Scientist: The target is the mannose/fructose-specific component IIA of a phosphotransferase system from Negativicutes, or possibly one domain of it: MKLLLVSNGSLAQGLYMAMEHFYYKPDIDYTILRDSDKKEYIAEIEAYMKKNCMEDILVLCDAYGSTAFNEIVVLINKLERTKSVGVICGMNLPMVFKIYGLKDMWSLTSIKSFYKNSEKQGVIVYAPKVKKDCKFLFKINVPI

The starting minibinder is: SRARSLAKELLEIMKKGSSSAKELRKFMLRVLDEASKEELKEAAEEVKKISDSPEADNAYRKLMFLAQNNEELRAMMAAQ

The two are predicted to dock like this:
């Protein structure tokens, strides 16, 4: 399964670079929409989907309804890839990190199902636990 | 030790690159089912003892992913 990050502007690139901090040469591809130049973005994504026509692709997008997202949906339908290309919107670093681990074990369908009802993934409000010796009890469950 | 055997097995699978995707999946699911969280952490440390390469860091991270997310991943596997 291929993992593709897309965004309006550099968010997808930034998330890839953050993943390079954790993994050597992460198996993640990305494409960004620059200066509203849809033609270059569309051509790049179309070539990518055709190059990977024999593989499932999971696309992570910046936001639902963004131009980067809308053009992905158009291409998926044009290339008749609705069963083999999935889209999840609202990506963040915890989501990219978790999906990168899950893709080793889970199908496109299973990952989509996991996130279908997961509105708060990777968003945690910090709440310090205060005790008499709080220095020794300060542990927060964070993503790797 | 079992932890060292797991570490060696994962490193061998990952040396094969993308052609080992099915083998990697089988390994990850098997060790998630059979190994404790503690054994997975020990196996991750054994990877670091065997090699200090950037590729070995990826193997370390994969084992730590299974350990750190152990309960959630086991729940997902049981729901399959």
């Amino acid at each position: 399964m291929k993992l593709l990050l897309v965004s309006n502007g550099s968010l997808a690139q930034g998330l890839y670079m953050a993943m390079e901090h954790f993994y050597y040469k992460p198996d993640i591809d990305y494409t960004i929409l620059r200066d509203s130049d849809k033609k270059e973005y569309i051509a790049e994504i179309e070539a990518y989907m055709k190059k990977n026509c024999m593989e499932d692709i999971l696309v992570l997008c910046d936001a639902y309804g963004s131009t980067a997202f809308n053009e992905i949906v158009v291409l998926i339908n044009k290339l008749e890839r609705t069963k083999s290309v999935g889209v999840i919107c609202g990506m963040n670093l915890p989501m990219v990190f978790k999906i990168y681990g899950l893709k080793d074990m889970w199908s496109l369908t299973s990952i989509k199902s996991f996130y279908k009802n997961s509105e708060k993934q990777g968003v945690i409000v910090y709440a310090p636990k205060v005790k008499k010796d709080c220095k020794f009890l300060f542990k927060i469950n964070v993503p790797i | 030790s079992r932890a060292r055997s797991l570490a060696k097995e994962l490193l061998e699978i990952m040396k094969k690159g993308s052609s080992s995707a099915k083998e990697l999946r089988k390994f990850m699911l098997r060790v998630l089912d059979e190994a404790s969280k503690e054994e997975l952490k020990e196996a991750a440390e054994e990877v670091k003892k065997i090699s200090d390469s950037p590729e070995a860091d990826n193997a370390y991270r994969k084992l730590m992913f299974l350990a750190q997310n152990n309960e959630e991943l086991r729940a997902m596997m049981a729901a399959q």

Colleague: The structures are computed, and every effect on binding comes from a calculated interface score, not an experiment.

Scientist: What does A21K+D57Q+R61M do to the binder? A21 and D57 have no steady contacts, while R61 lies against target F22 and Y23 and hydrogen-bonds to the F22 backbone.

Colleague: Predicted binding is stronger, and this becomes the parent sequence. In a shifted pose, K21 forms a salt bridge with target E55, Q57 takes over the backbone bond, and M61 meets target F22, Y23 and F97. Methionine plausibly suits that aromatic patch, though the replacements share the credit.

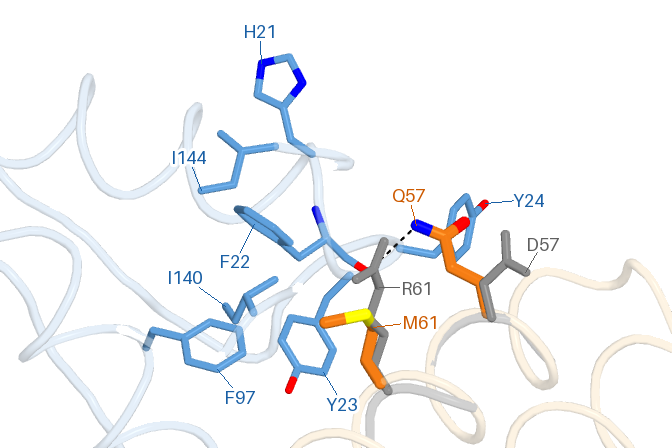
R61M and D57Q near target F22, Y23 and F97, with old side chains gray, new ones orange and target residues blue. Each close-up shows one of several predicted models, with close polar atoms joined by dashes; some don't hold up in repeat predictions, and the text doesn't count them.

Scientist: And F65S+L66R+N69Q+L73F, in binder helix 4? F65 covers target K98, G101 and L102, L66 and L73 touch target M105, and N69 grazes target K98.

Colleague: The predicted effect is strongly negative. S65 reaches only target F97 and F73 loses contact, while R66 and Q69 keep their partners. Serine probably cannot cover the surface that the ring did.

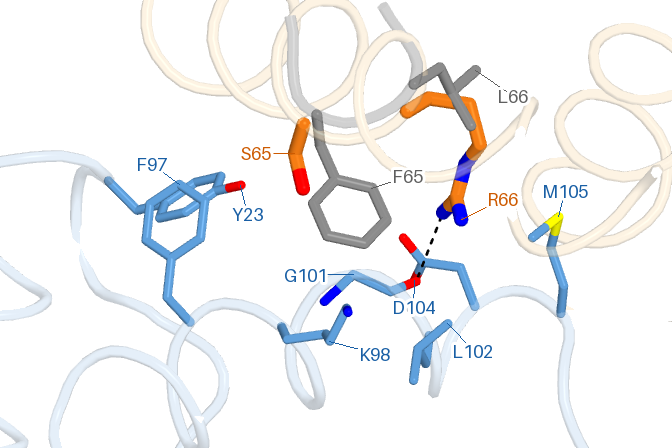
F65S and L66R beside target F97, K98, G101, L102 and M105.

Scientist: What about K41Q+A43V+M61F? K41 and A43, in helix 3, make no target contact, and M61 sits against the aromatic patch.

Colleague: Predicted binding is about the same, so the parent sequence stays. F61 keeps target F22 and Y23, trades F97 for P143, and adds a backbone hydrogen bond to Y23. Either hydrophobic side chain seems to serve.

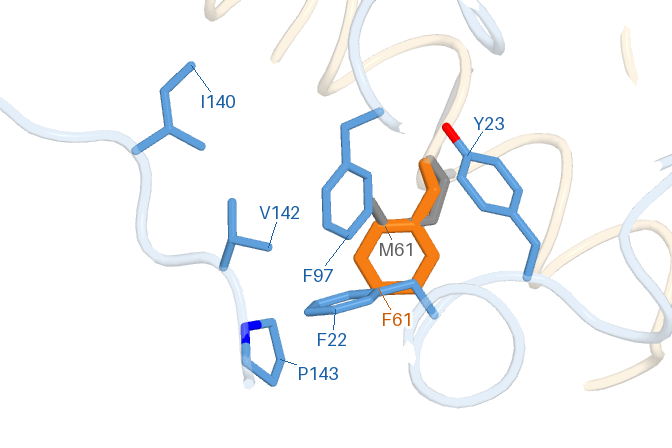
M61F among target F22, Y23, F97 and P143.

Scientist: Take Q57E+Q68M+E72L. Q57 bonds to the target F22 backbone, Q68 brushes target K139 and N141, and E72 pairs with target K98 and touches F114.

Colleague: It is inferior by the score. M68 gains target F97 and L72 stays against K98 and F114, but the salt bridge and backbone bond disappear. Unlike glutamine, glutamate cannot donate a hydrogen bond to a carbonyl, which may explain the missing bond.

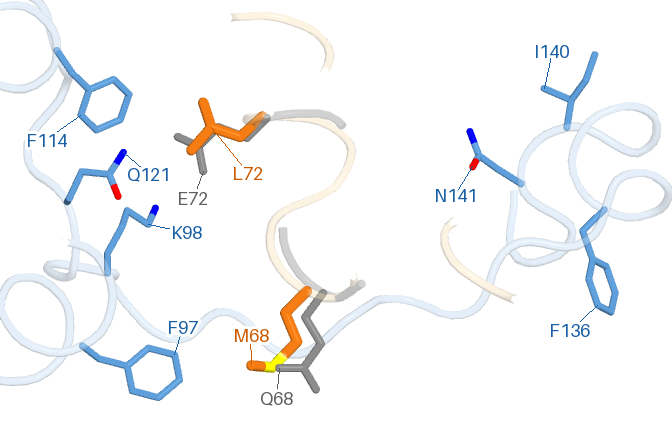
E72L and Q68M near target F97, K98 and F114.

Scientist: How does P54L+F65L+E72M fare? P54 rests on target Y24, F65 spans target K98, G101 and L102, and E72 holds the K98 salt bridge.

Colleague: Predicted binding is much weaker, and the complex is too uncertain to read new contacts. Giving up both the ring and the charge beside target K98 is a possible cause.

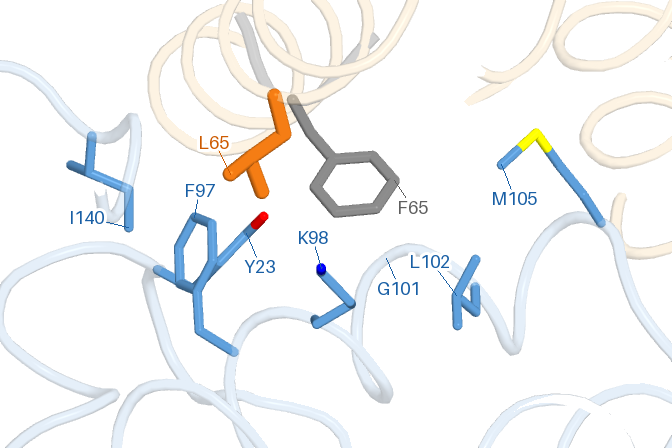
F65L, laid onto the earlier design's pose, near target K98, G101 and L102.

Scientist: Consider K21I+F65S+Q68D+L73Y. K21 pairs with target E55, F65 covers the surface around target G101, Q68 is peripheral, and L73 touches target M105.

Colleague: This is predicted to weaken binding. The pose moves, I21 and D68 lack partners, and S65 only skims target Y23. Y73 contacts target L102 and M105, apparently too little to offset the lost ring and salt bridge.

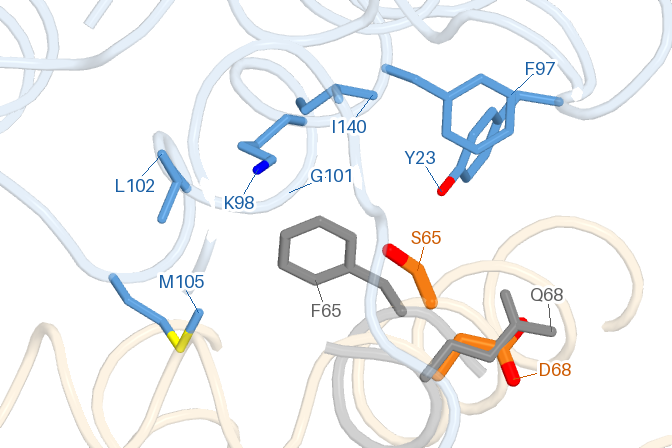
F65S and Q68D near target Y23, K98, G101 and L102.

Scientist: What of L24A+L32F+K62Y+Q80L? L24 touches target D104, K62 forms a salt bridge with it, L32 grazes target M105, and Q80 brushes target W106 and S110.

Colleague: The design is far inferior by the score. F32 reaches target M105 and Y62 meets G101, but neither A24 nor Y62 holds D104, and binder L73 leaves M105. The added rings may be poor substitutes for those combined contacts.

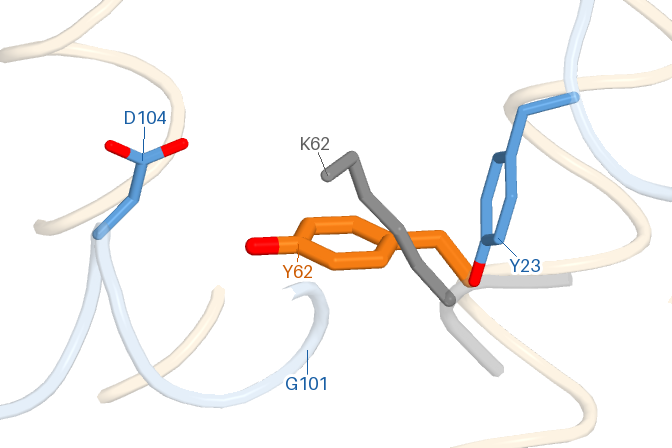
K62Y beside target Y23, G101 and D104.

Scientist: And R25K+P54G+N70H+M76F? R25 touches target D104 and M105 and bonds to the M105 backbone. P54 rests on target Y24, N70 has no partner, and M76 meets target L102, W106 and F114.

Colleague: The predicted effect is positive, making this the new parent sequence. F76 lies against target W106, S113 and F114, and binder L73 moves from target M105 to L102. K25 keeps only M105, G54 hardly reaches Y24, and H70 remains free. A ring among aromatic neighbors is a plausible source of the gain, though it is not isolated.

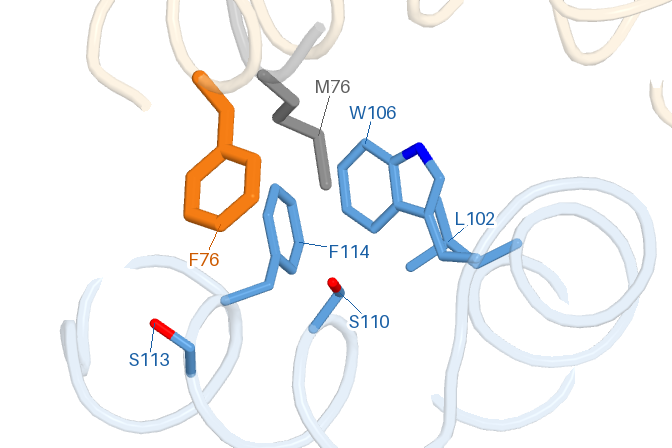
M76F among target L102, W106, S113 and F114.

Scientist: From there, what does K62Q+E72T+F76D do? K62 and E72 pair with target D104 and K98, respectively, and F76 sits by target W106, S113 and F114.

Colleague: Predicted binding is weaker. Both salt bridges go, and D76 hydrogen-bonds to target W106 but leaves S113 and F114. The pose shifts, bringing binder K21 to target D27 and D104, but also near the like-charged K103. Aspartate is probably a poor match for the aromatic site.

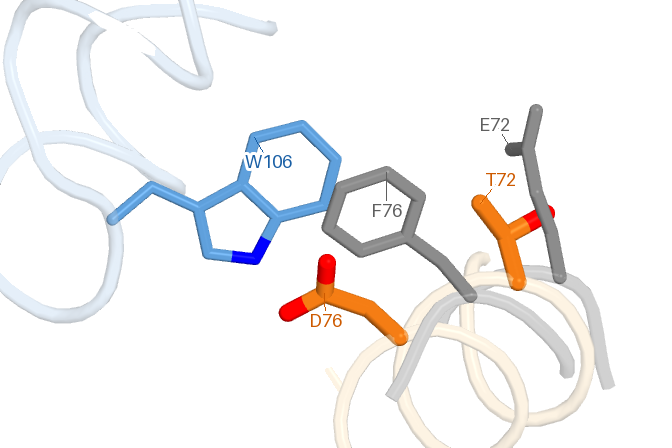
F76D and E72T near target W106, with the old binder laid onto the new pose.

Scientist: What about L29I+F65Y+F76W? L29 touches target M105, F65 spans target K98, G101, L102 and M105, and F76 adjoins target W106, S113 and F114.

Colleague: The predicted effect is negative. Y65 bonds to the target K98 backbone but leaves L102 and M105. W76 trades target S113 and F114 for S110, and I29 only grazes M105. Even conservative replacements seem to disturb this fit.

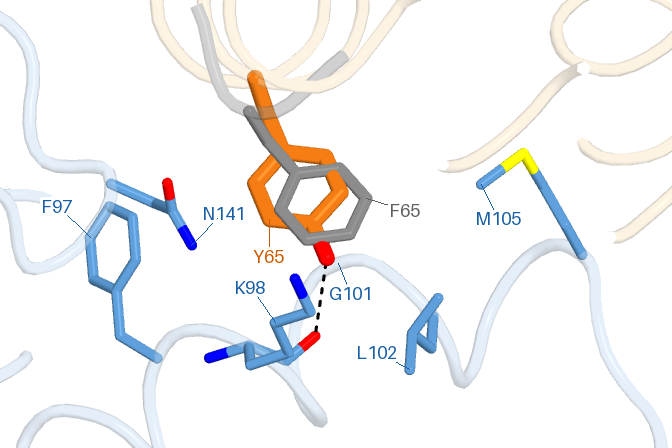
F65Y near target F97, K98, G101, L102 and M105.

Scientist: Take L29A+K62P+N69D+E72P. L29 contacts target M105, K62 pairs with target D104, and N69 and E72 hold target K98 by a hydrogen bond and a salt bridge.

Colleague: It is predicted to weaken binding greatly, and no reliable arrangement emerges. Proline lacks the backbone NH that a helix uses, so these prolines probably disrupt helix 4, which carries most of the interface.

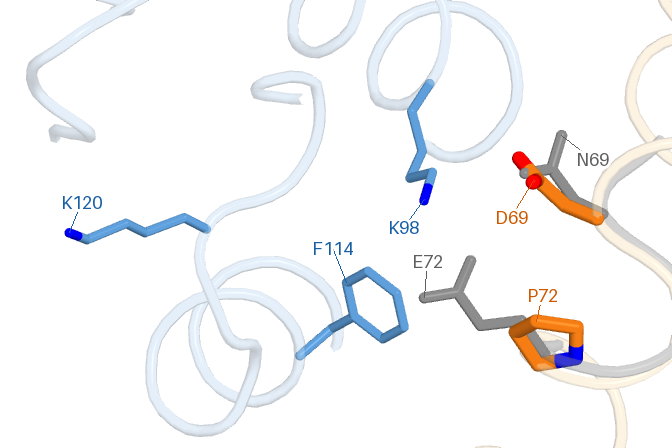
E72P and N69D near target K98, F114 and K120.

Scientist: How about K25Y+L73Y+F76W? K25 touches target M105, L73 sits among target L102, W106 and F114, and F76 shares the latter two.

Colleague: Predicted binding is far weaker, despite new hydrogen bonds from Y73 to the target G101 backbone and W76 to target S110. Both leave target F114, and although Y25 keeps M105, binder F65 and L66 lose it. The bulkier residues may crowd their neighbors out.

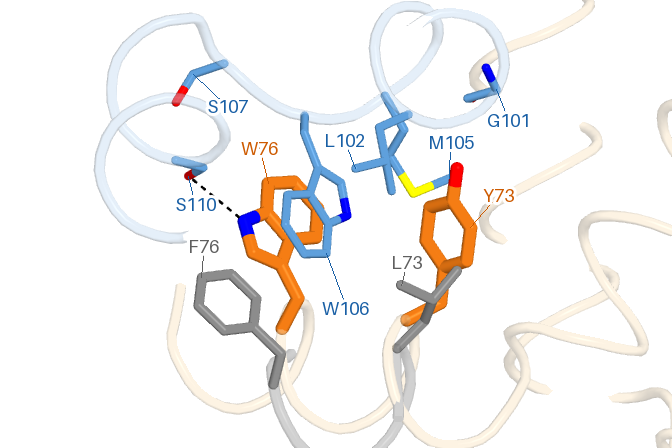
L73Y and F76W near target G101, M105, W106 and S110, with the old binder laid onto the new pose.

Scientist: And K25R+M28F+N58Q? K25 and M28 touch target M105, M28 also meets D104, and N58 lies against target Y24 and bonds to its backbone.

Colleague: The predicted effect is sharply negative. R25 regains its bond to the target M105 backbone, but F28 leaves D104, Q58 makes no steady contact, and binder Q57 and M61 lose their bond and packing at target F22. Glutamine may be too long for the bond asparagine makes.

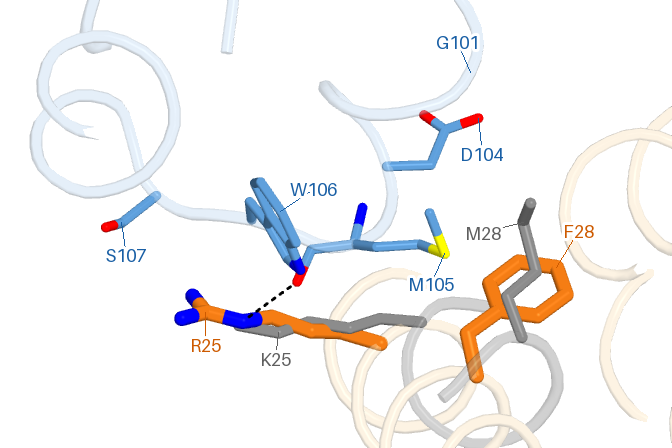
K25R and M28F beside target D104, M105 and W106.

Scientist: What does L29Y+E55D+N58R+M77F do? L29 touches target M105, binder E55 brushes target Y24, N58 bonds to that tyrosine's backbone, and M77 meets target W106.

Colleague: It is greatly inferior by the score, with no dependable model of the complex. Larger side chains at these contact positions might not fit, but the cause is unresolved.

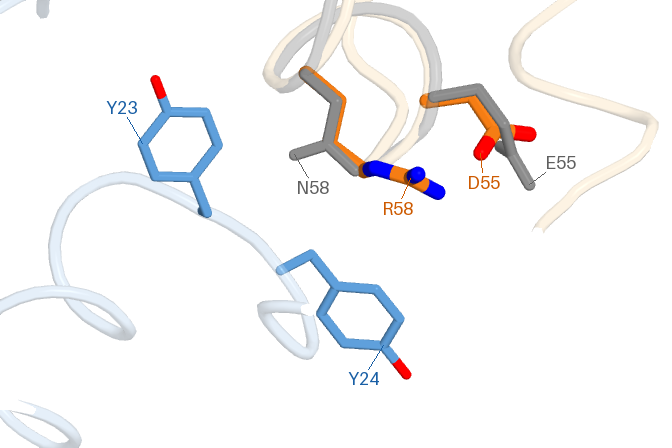
N58R and E55D near target Y23 and Y24.

Scientist: Consider L24F+K62D+N69M. L24 touches target D104, K62 pairs with it, and N69 hydrogen-bonds to target K98.

Colleague: Predicted binding is essentially unchanged, and the parent sequence is kept. F24 retains target D104, M69 lies along K98, and D62 just skims Y23. Binder K21 gains a salt bridge with target D27, and M61 reaches F97. The old polar links thus look dispensable, at least alongside these gains.

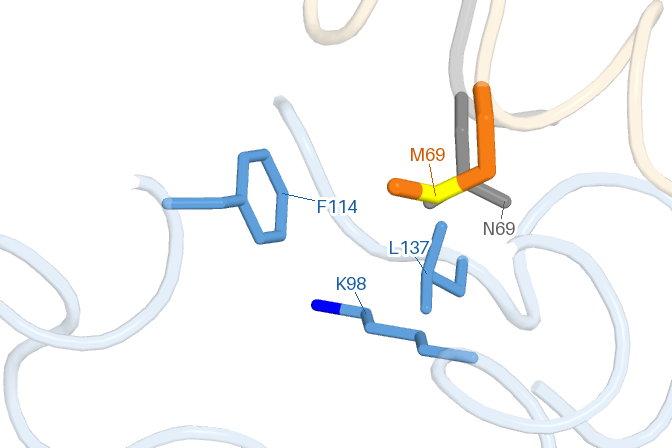
N69M near target K98, F114 and L137.

Scientist: What of L29T+G54L+Q57K+N58V? L29 contacts target M105, G54 grazes target Y24, and Q57 and N58 bond to the backbones of target F22 and Y24.

Colleague: Predicted binding is much weaker. L54 now touches target Y24, but K57 and V58 have no steady partners, and T29 scarcely reaches M105. The lost backbone bonds probably outweigh the new packing.

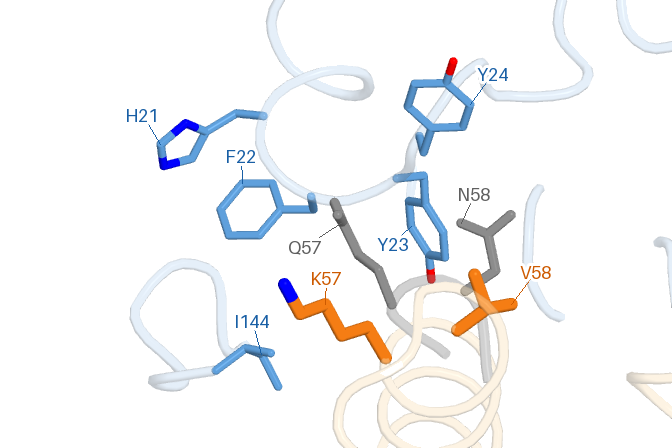
Q57K and N58V near target F22, Y23 and Y24.

Scientist: And L29S+E55Y+K62F? L29 rests on target M105, binder E55 skims target Y24, and K62 pairs with target D104.

Colleague: The predicted effect is heavily negative. In a shifted pose, F62 meets target M105 while S29 and binder F65 lose it, and Y55 still only skims Y24. Since an earlier design tolerates losing the K62 salt bridge, disturbed packing around target M105 is the likelier reason.

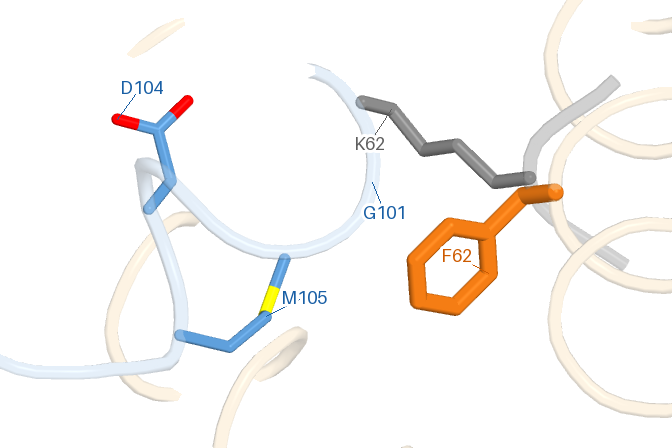
K62F beside target G101, D104 and M105.

Scientist: How does K21S+N69R+E72D fare? K21 pairs with target E55, N69 and E72 hold target K98, and E72 also touches target F114.

Colleague: This is predicted to weaken binding. S21 and D72 have no steady contacts, and R69 puts a positive charge next to target K98. Repulsion and the missing salt bridges probably both contribute.

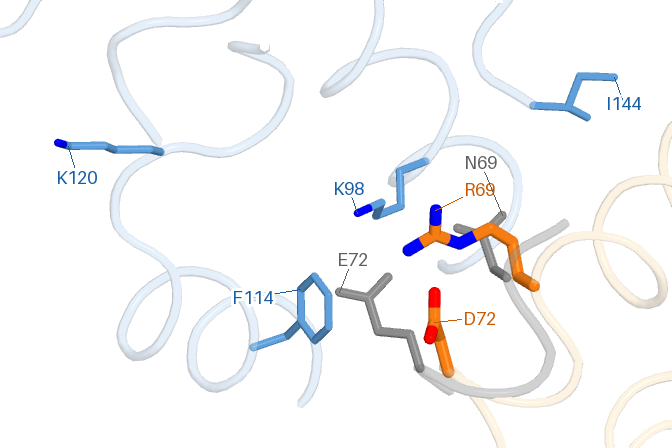
N69R and E72D near target K98, F114 and K120.

Scientist: What about L29V+Q57E+E72D? L29 touches target M105, Q57 bonds to the target F22 backbone, and E72 reaches target K98 and F114.

Colleague: It is inferior by the score. V29 keeps target M105, but E57 loses the backbone bond and D72 only brushes K98. Aspartate has glutamate's charge but apparently lacks the reach.

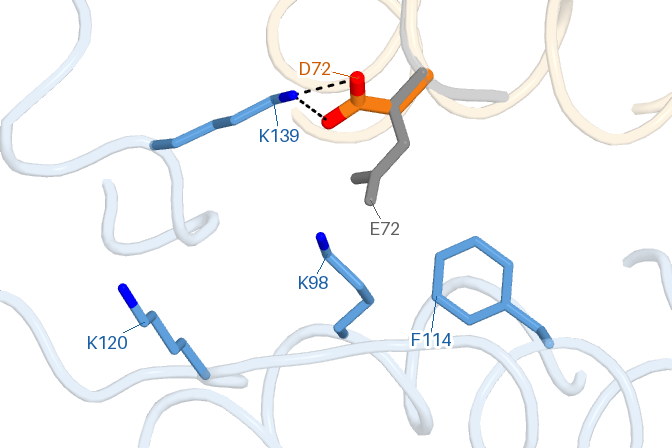
E72D near target K98, F114 and K120.

Scientist: Which design comes out best overall?

Colleague: The one carrying A21K+R25K+P54G+D57Q+R61M+N70H+M76F, with a confidently modelled interface and predicted binding far stronger than at the start: SRARSLAKELLEIMKKGSSSKKELKKFMLRVLDEASKEELKEAAEEVKKISDSGEAQNAYMKLMFLAQNHEELRAFMAAQ

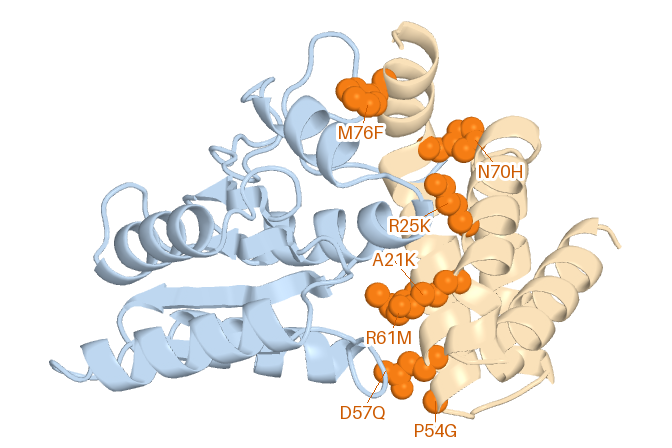
The whole final complex, with the target pale blue, the binder pale orange and side chains that differ from the start as orange spheres.

Scientist: So what does this target want from a binder?

Colleague: Replacements always come in groups here, so single preferences are inferences. The predictions favor amides at binder positions 57 and 58, glutamine and asparagine, bonding to the target backbone at F22 and Y24, with methionine or phenylalanine at 61 against the nearby rings. They favor binder F65 over target G101 and L102, binder M28, L29 and L66 around target M105, and binder L73 and F76 beside target W106 and F114. Among charges, they favor glutamate at 72 for target K98 and lysine at 21 for target E55. Binder positions 24, 62 and 69 tolerate some change.

The things to avoid are prolines within helix 4, a positive charge beside target K98, a shorter acid at 72, and smaller, more polar or bulkier residues at 29, 65, 73 and 76. In these predictions, an extra hydrogen bond does not make up for disturbed hydrophobic packing.